# Stepwise substitutions in a nanobody designed against RimM

The target is the PRC barrel domain of ribosome maturation factor RimM from Moorella thermoacetica: EGHYYIYQLLGSRVYTTGGEFLGILRDILATGANDVYVVRNEDAGEILIPALKTVVRQVDLARKEIRVELPPGL

The starting binder is a 118-residue nanobody: QVQLVESGGGLVQAGGSLRLSCAASGFTGKPYITAWFRRAPGKEREFVAAILFANGETFYTDSVKGRFTISRDHAKNTVSLQMNSLRPEDTAVYYCATQQSERLGAYWGQGTRVTVSA

A model of the two together, with the target as the first chain:
């Protein structure tokens, strides 16, 4: 639960929990506590998403899909 | 208009130190994370270090742990990368990137060149 090898996640399609496609996971900034996902969106460029429990809501390795709840704007 | 400007690059001999700065201006939202990436000649851009603004947590790629320190100055809205014990393998163009919570894409600076001679 929550522990994956980098190669298992790279290339995953990243969506919001509302179904919006954010891009392809290109890199993971690995740390001891929390990772940061680098997601490449064709229009917006790179998106940096902290891999917090409140943010990363689902990882589906079989489908290569990740669902995230983006932090609220402010 | 939003701008990120890197500075502090240059030529330094192995074992030396440099301090890079990333100055942000024109931001209306709250930055969430600032990160440094680098691109060596003929290679893909790779992660170096990052700092989360909410709690100050820092992240480093393994090859720079213990040598590089990322920090921020809230009053000046800058993020710095202190690079010690530099090696020729650290030669690259260094870019800062900042993600705001109100926008999908990160903002990127133009890069600052670091050259470490043997």
């Amino acid at each position: 639960e929550g522990h994956y090898y980098i190669y298992q996640l790279l290339g995953s399609r990243v969506y919001t929990t509302g179904g919006e496609f954010l891009g392809i996971l290109r890199d993971i900034l690995a740390t001891g506590a929390n990772d940061v996902y680098v997601v490449r969106n064709e229009d917006a460029g790179e998106i940096l998403i902290p891999a917090l429990k409140t943010v990363v809501r689902q990882v589906d390795l079989a489908r290569k899909e990740i669902r995230v709840e983006l932090p609220p704007g402010l | 208009q939003v701008q990120l400007v890197e500075s502090g690059g240059g030529l330094v001999q192995a074992g030396g130190s440099l301090r890079l700065s990333c100055a942000a201006s024109g931001f209306t939202g709250k930055p969430y994370i600032t990160a440094w990436f680098r691109r060596a000649p003929g290679k893909e851009r790779e992660f170096v270090a990052a700092i989360l603004f909410a709690n100050g947590e820092t992240f480093y790629t393994d090859s720079v742990k213990g040598r590089f320190t990322i920090s921020r100055d809230h009053a000046k809205n800058t993020v710095s990368l202190q690079m010690n014990s530099l090696r020729p393998e650290d030669t690259a163009v260094y870019y800062c990137a900042t993600q705001q919570s109100e926008r999908l894409g990160a903002y990127w600076g133009q890069g600052t060149r670091v050259t470490v001679s043997a």

The site centers on the target strand from Glu46 to Pro50. Binder Ile33 and Phe37 cover target Leu48, while binder Gln99 and Ala106 hydrogen-bond to the strand's backbone and binder Arg45 forms a salt bridge with target Glu46. Numbering is sequential along each chain and follows no antibody scheme.

All structures and outcomes here are computed predictions, not laboratory measurements. Each step modifies the best design so far, called the reference, and is compared with it.

## 1. p.Phe59Lys/p.Gly105Ser

The predicted verdict on p.Phe59Lys/p.Gly105Ser is a probably impaired binder, so the starting design remains the reference. Phe59 in CDR2 originally rests against target Thr31, Asn34 and Val36, while Gly105 in CDR3 skims target Ala44, Glu46 and Ile47. The variant cannot be placed reliably. Trading aromatic packing for a charge may be costly, although the serine could also contribute.

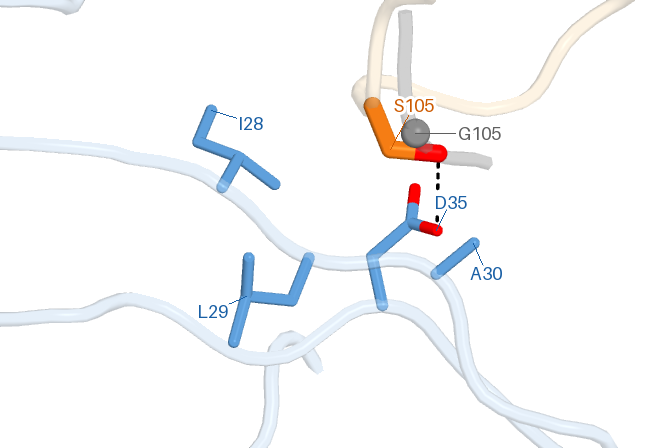
Binder p.Gly105Ser with the old binder overlaid on the new pose, showing the old residue in gray, the new in orange, and target Ile28, Leu29, Ala30 and Asp35 in blue. Only one of the repeated predictions is pictured each time, with dashes for its possible hydrogen bonds; the discussion ignores those that don't recur across predictions.

## 2. p.Ile33Ala/p.Glu102Trp

Scoring p.Ile33Ala/p.Glu102Trp predicts poorer binding, and the pair is dropped. In the reference, Ile33 in CDR1 contacts target Val36 and Leu48, and Glu102 in CDR3 meets target Gly73. No dependable arrangement emerges afterward. Alanine may leave a hydrophobic gap, or tryptophan may crowd its surroundings.

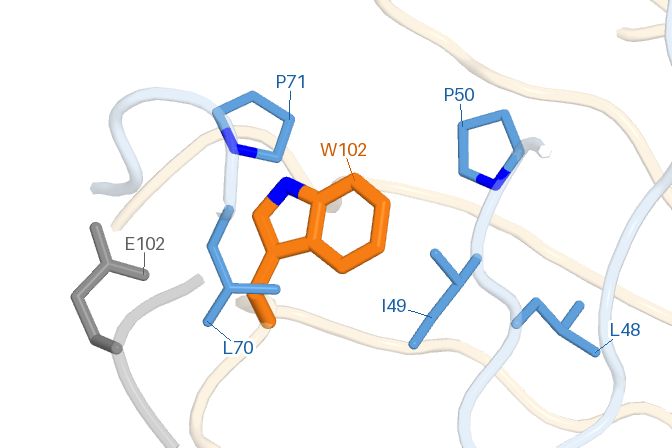
Binder p.Glu102Trp, with the old binder overlaid on the new pose, near target Ile49, Pro50 and Leu70.

## 3. p.Ile33Leu/p.Ala54Ser

Binding is evaluated for p.Ile33Leu/p.Ala54Ser, which is predicted neither to help nor to hurt appreciably. The reference stands. Binder Leu33 keeps target Leu48 and exchanges Val36 for Pro50, while CDR2 position 54 has no steady contact as either residue. Elsewhere, binder Lys65 gains a hydrogen bond to the backbone of target Thr31, but the Arg45 salt bridge disappears, so gains and losses may cancel.

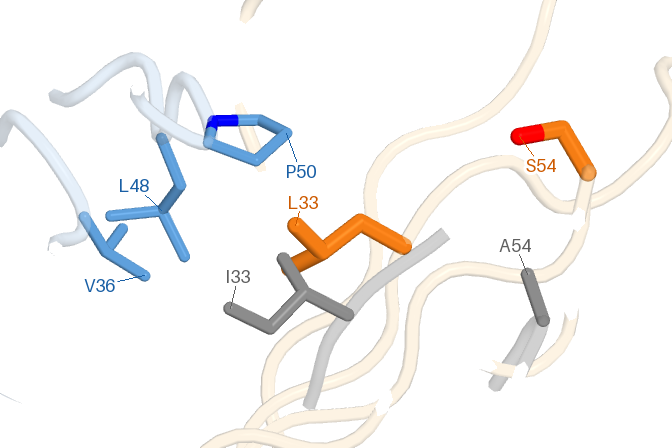
Binder p.Ile33Leu/p.Ala54Ser with target Val36, Leu48 and Pro50.

## 4. p.Glu57Leu/p.Ala106Leu

The modeled complex suggests that p.Glu57Leu/p.Ala106Leu tightens binding, and this variant becomes the reference. In CDR2, a glutamate that only grazes target Ala33 and Asn34 gives way to a leucine lying against target Leu52. In CDR3, Leu106 preserves the backbone hydrogen bond with target Glu46 and adds packing against Glu46 and Leu48. Both plausibly bury more nonpolar surface, but their contributions cannot be separated.

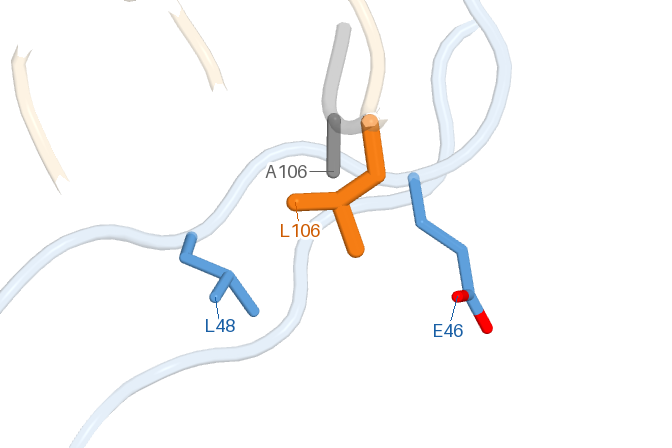
Binder p.Ala106Leu with target Glu46 and Leu48.

## 5. p.Tyr32Phe/p.Leu104Ala

For p.Tyr32Phe/p.Leu104Ala, the computed verdict is a slightly improved binder, and both substitutions are kept. Without its hydroxyl, CDR1 residue 32 still meets target Pro50 and Pro71 but leaves Leu74. CDR3 residue 104 brushes the strand before and after. Its neighbors Glu102 and Arg103 now reach target Leu74 and Leu70, respectively, suggesting that the loop settles differently.

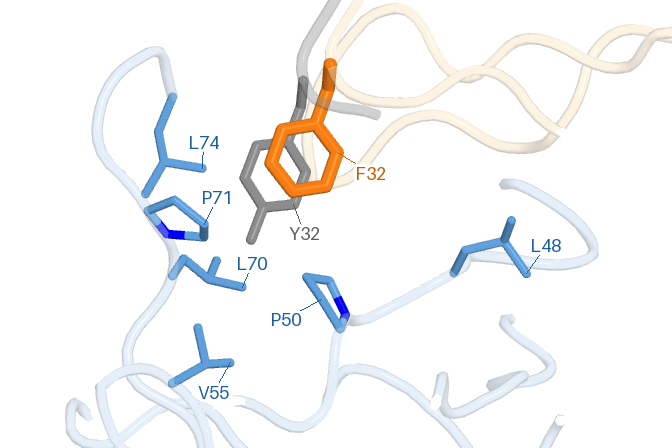
Binder p.Tyr32Phe with target Pro50, Leu70, Pro71 and Leu74.

## 6. p.Phe32Leu/p.Leu106Met

Assessment of p.Phe32Leu/p.Leu106Met predicts far poorer binding, and neither is retained. Binder Phe32 covers target Pro50 and Pro71 in the reference, and binder Leu106 covers target Leu48. The variant has no credible docking position. Aromatic rings stack well on proline, so losing this one may matter, as may replacing a branched leucine with flexible methionine.

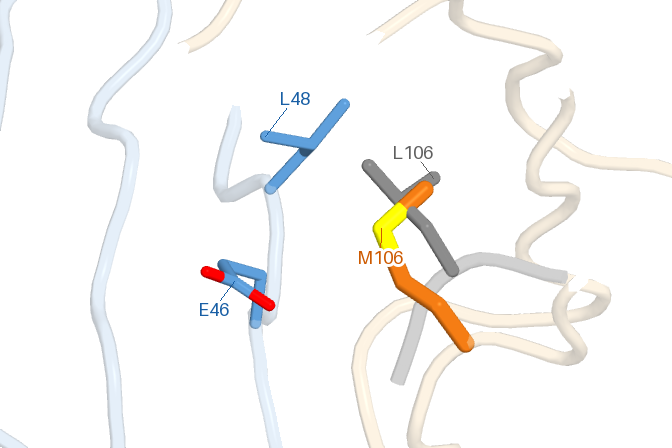
Binder p.Leu106Met with target Glu46 and Leu48.

## 7. p.Ile33Leu

Evaluated alone, p.Ile33Leu slightly helps predicted binding and joins the reference. Both isomers contact target Leu48, and binder Glu102 loses its contact with target Leu74, so the contacts do not explain the gain. Step 3 differs in both background and accompanying substitution.

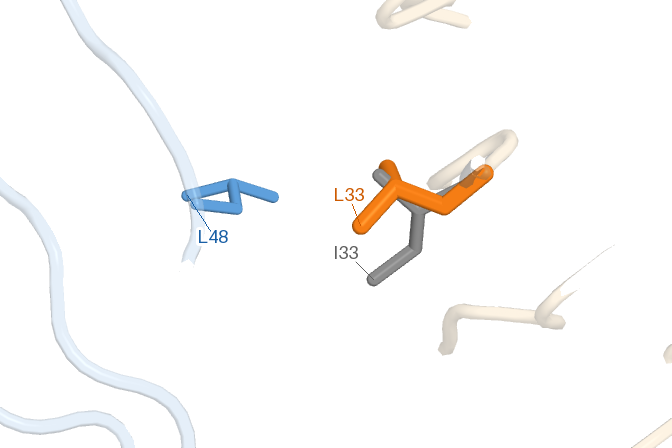
Binder p.Ile33Leu with target Leu48.

## 8. p.Gln100Gly/p.Glu102Leu/p.Arg103Asn

Modeling suggests that p.Gln100Gly/p.Glu102Leu/p.Arg103Asn tightens binding, and all three CDR3 substitutions carry forward. Binder Leu102 contacts target Ile49 and Glu69 as well as the Leu70 already reached by glutamate. Binder Asn103 hydrogen-bonds to target Glu20, replacing arginine's salt bridge there and its packing against Leu70. Binder position 100 makes no steady contact either way. Leucine plausibly suits this largely nonpolar patch better than a carboxylate does, although its effect is not isolated.

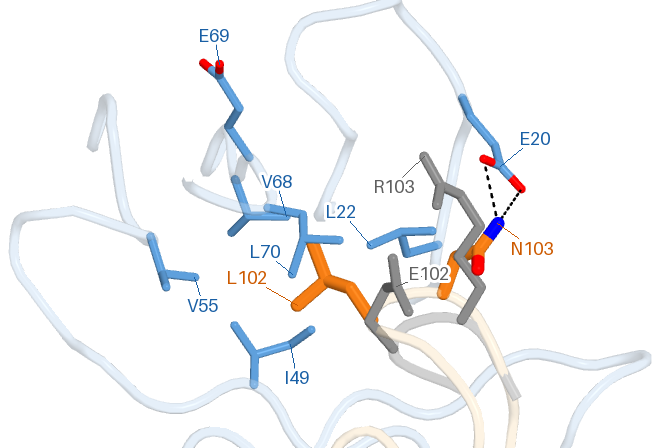
Binder p.Glu102Leu/p.Arg103Asn with target Glu20, Ile49, Glu69 and Leu70.

## 9. p.Leu52Trp/p.Gly105Arg

The predicted verdict on p.Leu52Trp/p.Gly105Arg is a severely impaired binder, leaving the reference unchanged. Binder Leu52, in CDR2, sits against target Pro50 and Leu74, and binder Gly105 lies close to the central strand. With both enlarged, the nanobody's placement becomes uncertain, perhaps because one or both sites lack room.

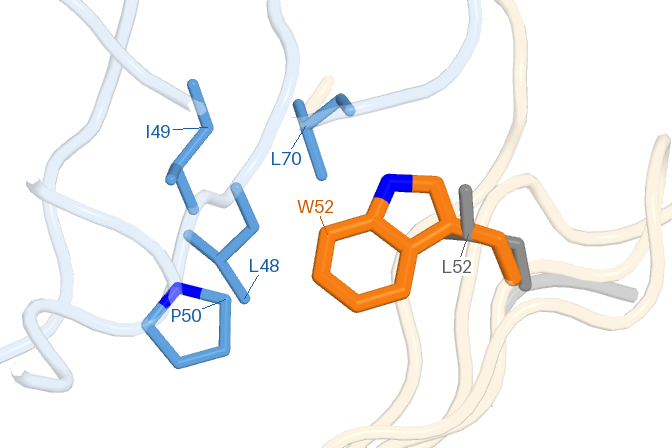
Binder p.Leu52Trp, with the old binder overlaid on the new pose, near target Leu48, Ile49, Pro50 and Leu70.

## 10. p.Gly105Pro

Scoring p.Gly105Pro predicts poorer binding, so glycine stays. Proline presses against target Gly45, whereas glycine only skims Ala44, Glu46 and Ile47. Binder Phe32 also gains target Leu74. Since the added contact brings no net benefit, CDR3 may need glycine's small size or backbone freedom here.

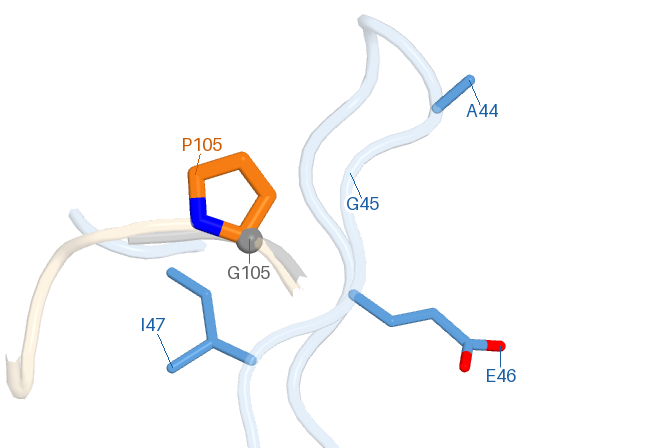
Binder p.Gly105Pro with target Ala44, Gly45, Glu46 and Ile47.

## 11. p.Pro31Ile/p.Phe53Trp

Binding is evaluated for p.Pro31Ile/p.Phe53Trp, which is predicted to help slightly and becomes the reference. Neither CDR1 position 31 nor CDR2 position 53 steadily touches the target, before or after. An indirect effect on loop shape is possible, but the contacts offer no explanation.

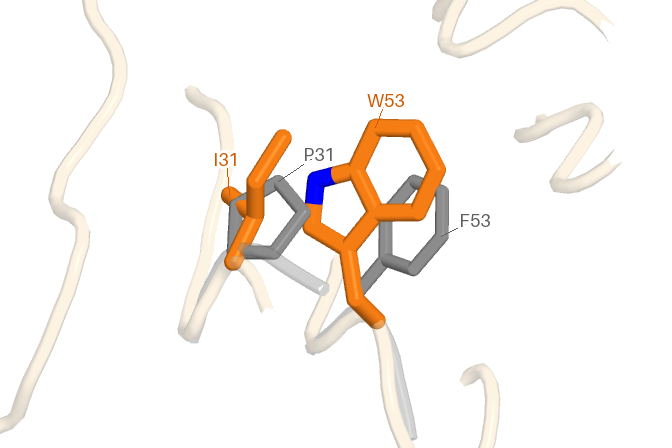
Binder p.Pro31Ile/p.Phe53Trp, with no target residue close enough to be drawn.

## 12. p.Leu106Tyr

The modeled complex suggests that p.Leu106Tyr greatly loosens binding, and leucine is retained. Binder Leu106 fits against target Glu46 and Leu48 while its backbone pairs with that of Glu46. Tyrosine yields no reliable complex. Its long, rigid, polar-tipped side chain probably fits poorly in a space that accepts alanine or leucine.

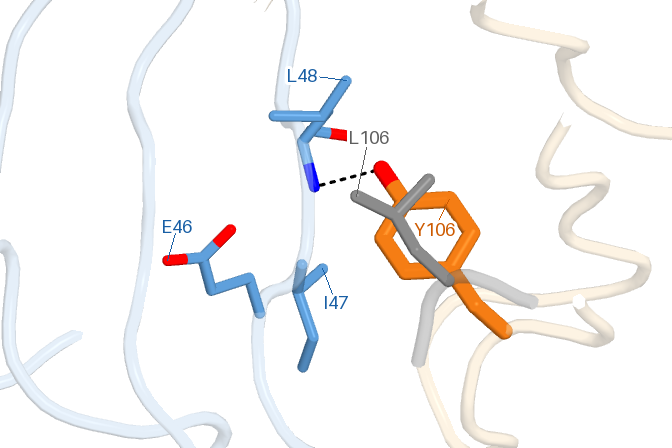
Binder p.Leu106Tyr with target Glu46, Ile47 and Leu48.

## 13. p.Asn55Val/p.Gly105Trp

For p.Asn55Val/p.Gly105Trp, the computed verdict is an impaired binder, which is set aside. Glancing contacts become closer ones: Val55 in CDR2 meets target Leu74, and Trp105 in CDR3 meets target Ala44, Gly45 and Ile47. However, binder Leu52 loses target Leu74, binder Phe59 loses target Leu52, and binder Arg45 approaches the likewise positive target Arg40. The new packing may come at the cost of shifting the wider interface.

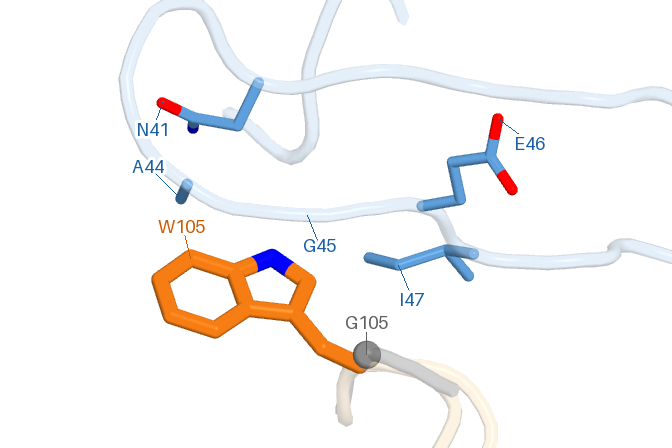
Binder p.Gly105Trp with target Ala44, Gly45 and Ile47.

## 14. p.Ala54Thr/p.Gln99Val

Assessment of p.Ala54Thr/p.Gln99Val predicts much poorer binding, and the reference holds. Binder Ala54 now adjoins target Leu74, while Gln99 in CDR3 lies along target Ile47 and Leu48 and hydrogen-bonds to the latter's backbone. The variant cannot be docked with confidence. Valine's side chain cannot supply that bond, a plausible cause, though threonine may also fit badly.

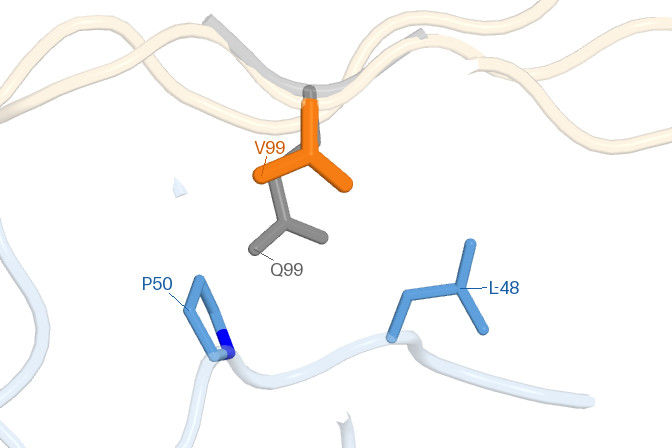
Binder p.Gln99Val, with the old binder overlaid on the new pose, near target Leu48 and Pro50.

## 15. p.Ala104Leu

Evaluated alone, the reversion p.Ala104Leu greatly hurts predicted binding and is discarded. Leucine engages target Ile47 and Leu70, where alanine merely brushes Glu46 and Ile47. Binder Phe32 moves from target Leu70 to Pro71, and binder Leu52 and Ala54 both lose target Leu74. In this background, the larger side chain appears to displace more useful packing.

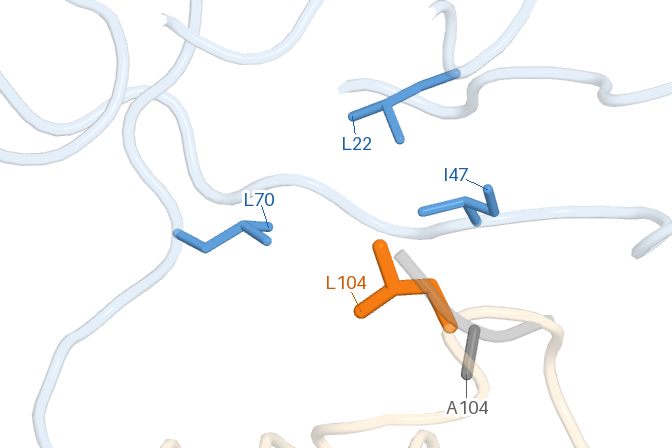
Binder p.Ala104Leu with target Leu22, Ile47 and Leu70.

## 16. p.Asn55Asp/p.Leu57Ile

Modeling suggests that p.Asn55Asp/p.Leu57Ile loosens binding, so neither carries forward. Binder Asp55 gives up a marginal contact with target Leu74, and Ile57 scarcely reaches target Leu52. Binder Leu52 and Ala54 also lose target Leu74, and binder Gln99 loses its hydrogen bond. Either a charge near nonpolar surface or the altered branching at 57 could be responsible.

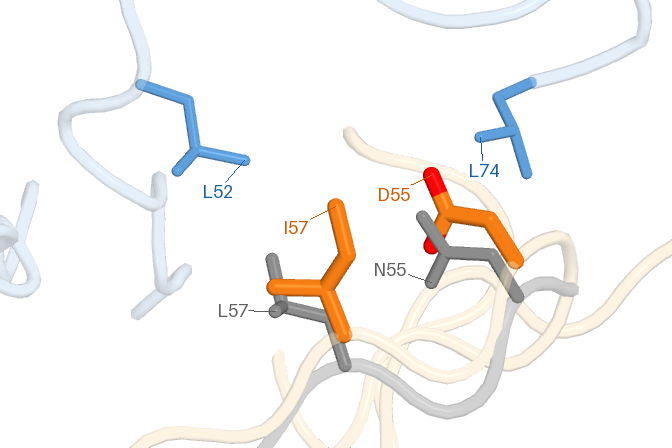
Binder p.Asn55Asp/p.Leu57Ile with target Leu52 and Leu74.

## 17. p.Phe32Tyr/p.Ala54Ser

The predicted verdict on p.Phe32Tyr/p.Ala54Ser is an impaired binder, and the reference is kept. Binder Tyr32 retains target Pro50 but trades Leu70 for Pro71 and Leu74. Binder Ser54 only grazes that Leu74, and binder Leu52 loses it. The added hydroxyls may suit this hydrophobic cluster poorly, though neither is tested alone.

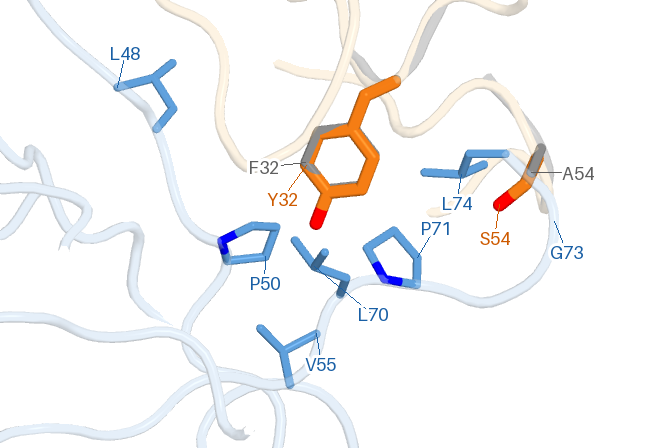
Binder p.Phe32Tyr/p.Ala54Ser with target Pro50, Leu70, Pro71 and Leu74.

## 18. p.Asn103Tyr/p.Ala104Leu

Scoring p.Asn103Tyr/p.Ala104Leu predicts essentially unchanged binding, and the pair is not adopted. Binder Tyr103 forgoes the hydrogen bond to target Glu20, instead contacting Thr16, Leu22 and Leu70 and bonding to the Leu70 backbone. Binder Leu104 now only skims target Ile47. Comparison with step 15 suggests that tyrosine offsets the leucine's cost, so the preference at 104 depends on its neighbor.

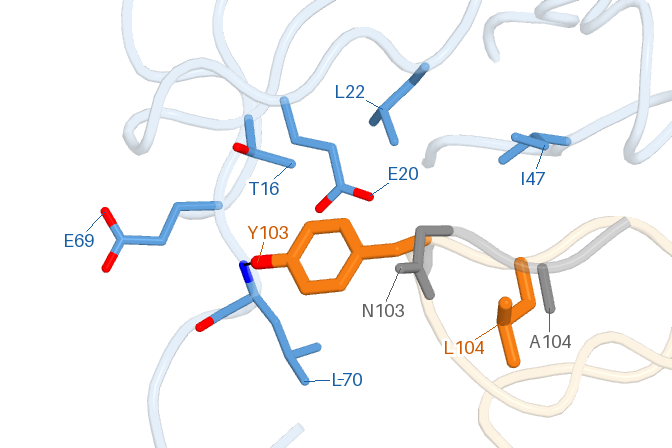
Binder p.Asn103Tyr/p.Ala104Leu with target Thr16, Glu20, Leu22, Ile47 and Leu70.

## 19. p.Phe32Met/p.Leu52Met/p.Ala54His

Binding is evaluated for p.Phe32Met/p.Leu52Met/p.Ala54His, which is predicted to hurt and is not retained. Binder residue 32 leaves target Pro50 and Leu70 for Pro71. Binder Met52 keeps target Pro50 but exchanges Leu74 for target Leu52 and Pro71. Binder His54 leaves target Leu74 to contact Pro72 and hydrogen-bond to its backbone, while binder Leu102 loses target Ile49. The new contacts apparently do not compensate for the hydrophobic packing they replace.

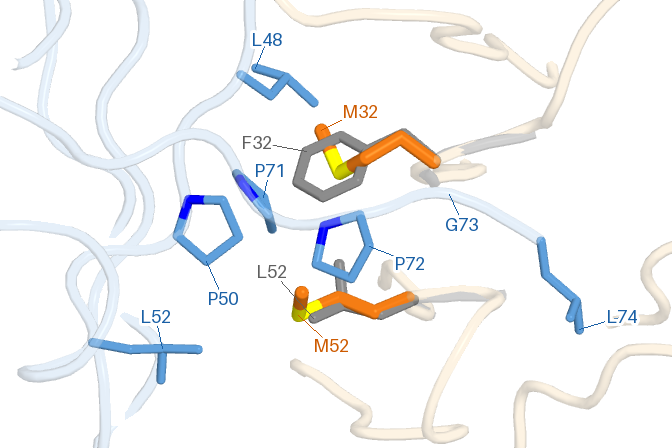
Binder p.Phe32Met/p.Leu52Met with target Pro50, Leu52, Pro71 and Leu74.

## Final design and target preferences

The best design is that of step 11, which accumulates the substitutions of steps 4, 5, 7, 8 and 11. It has a confidently modeled interface and is predicted to bind far better than the starting nanobody.

Its sequence is: QVQLVESGGGLVQAGGSLRLSCAASGFTGKIFLTAWFRRAPGKEREFVAAILWANGLTFYTDSVKGRFTISRDHAKNTVSLQMNSLRPEDTAVYYCATQGSLNAGLYWGQGTRVTVSA

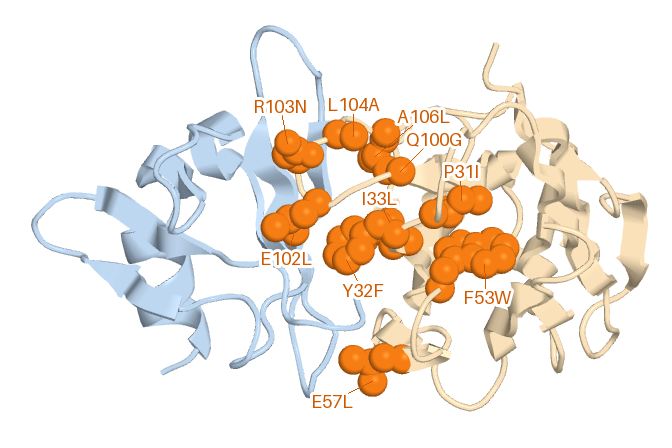
The final complex, with the target in pale blue, the binder in pale orange and side chains that differ from the start as orange spheres.

The predictions favor a binder that hydrogen-bonds to the target's central strand and surrounds it with nonpolar side chains. Binder Gln99 and the Leu106 backbone supply the bonds, while Leu33, Phe37 and Leu106 enclose target Leu48. The patch formed by target Ile49, Pro50, Leu70 and Leu74 is best matched by phenylalanine at binder position 32, leucines at 52 and 102, and alanine at 54. Binder Leu57 and Phe59 cover target Leu52, and binder Arg45, Lys65 and Asn103 add polar links to target Glu46, Thr31 and Glu20, respectively. Many of these preferences rest on combined substitutions or on contacts alone.

The predictions also favor glycine at binder position 105 and, beside Asn103, alanine at 104. They disfavor tyrosine at 106, along with variants that remove the ring at 32, lose the amide at 99 or add polarity near target Leu74. Above all, they disfavor new contacts that displace the existing hydrophobic packing.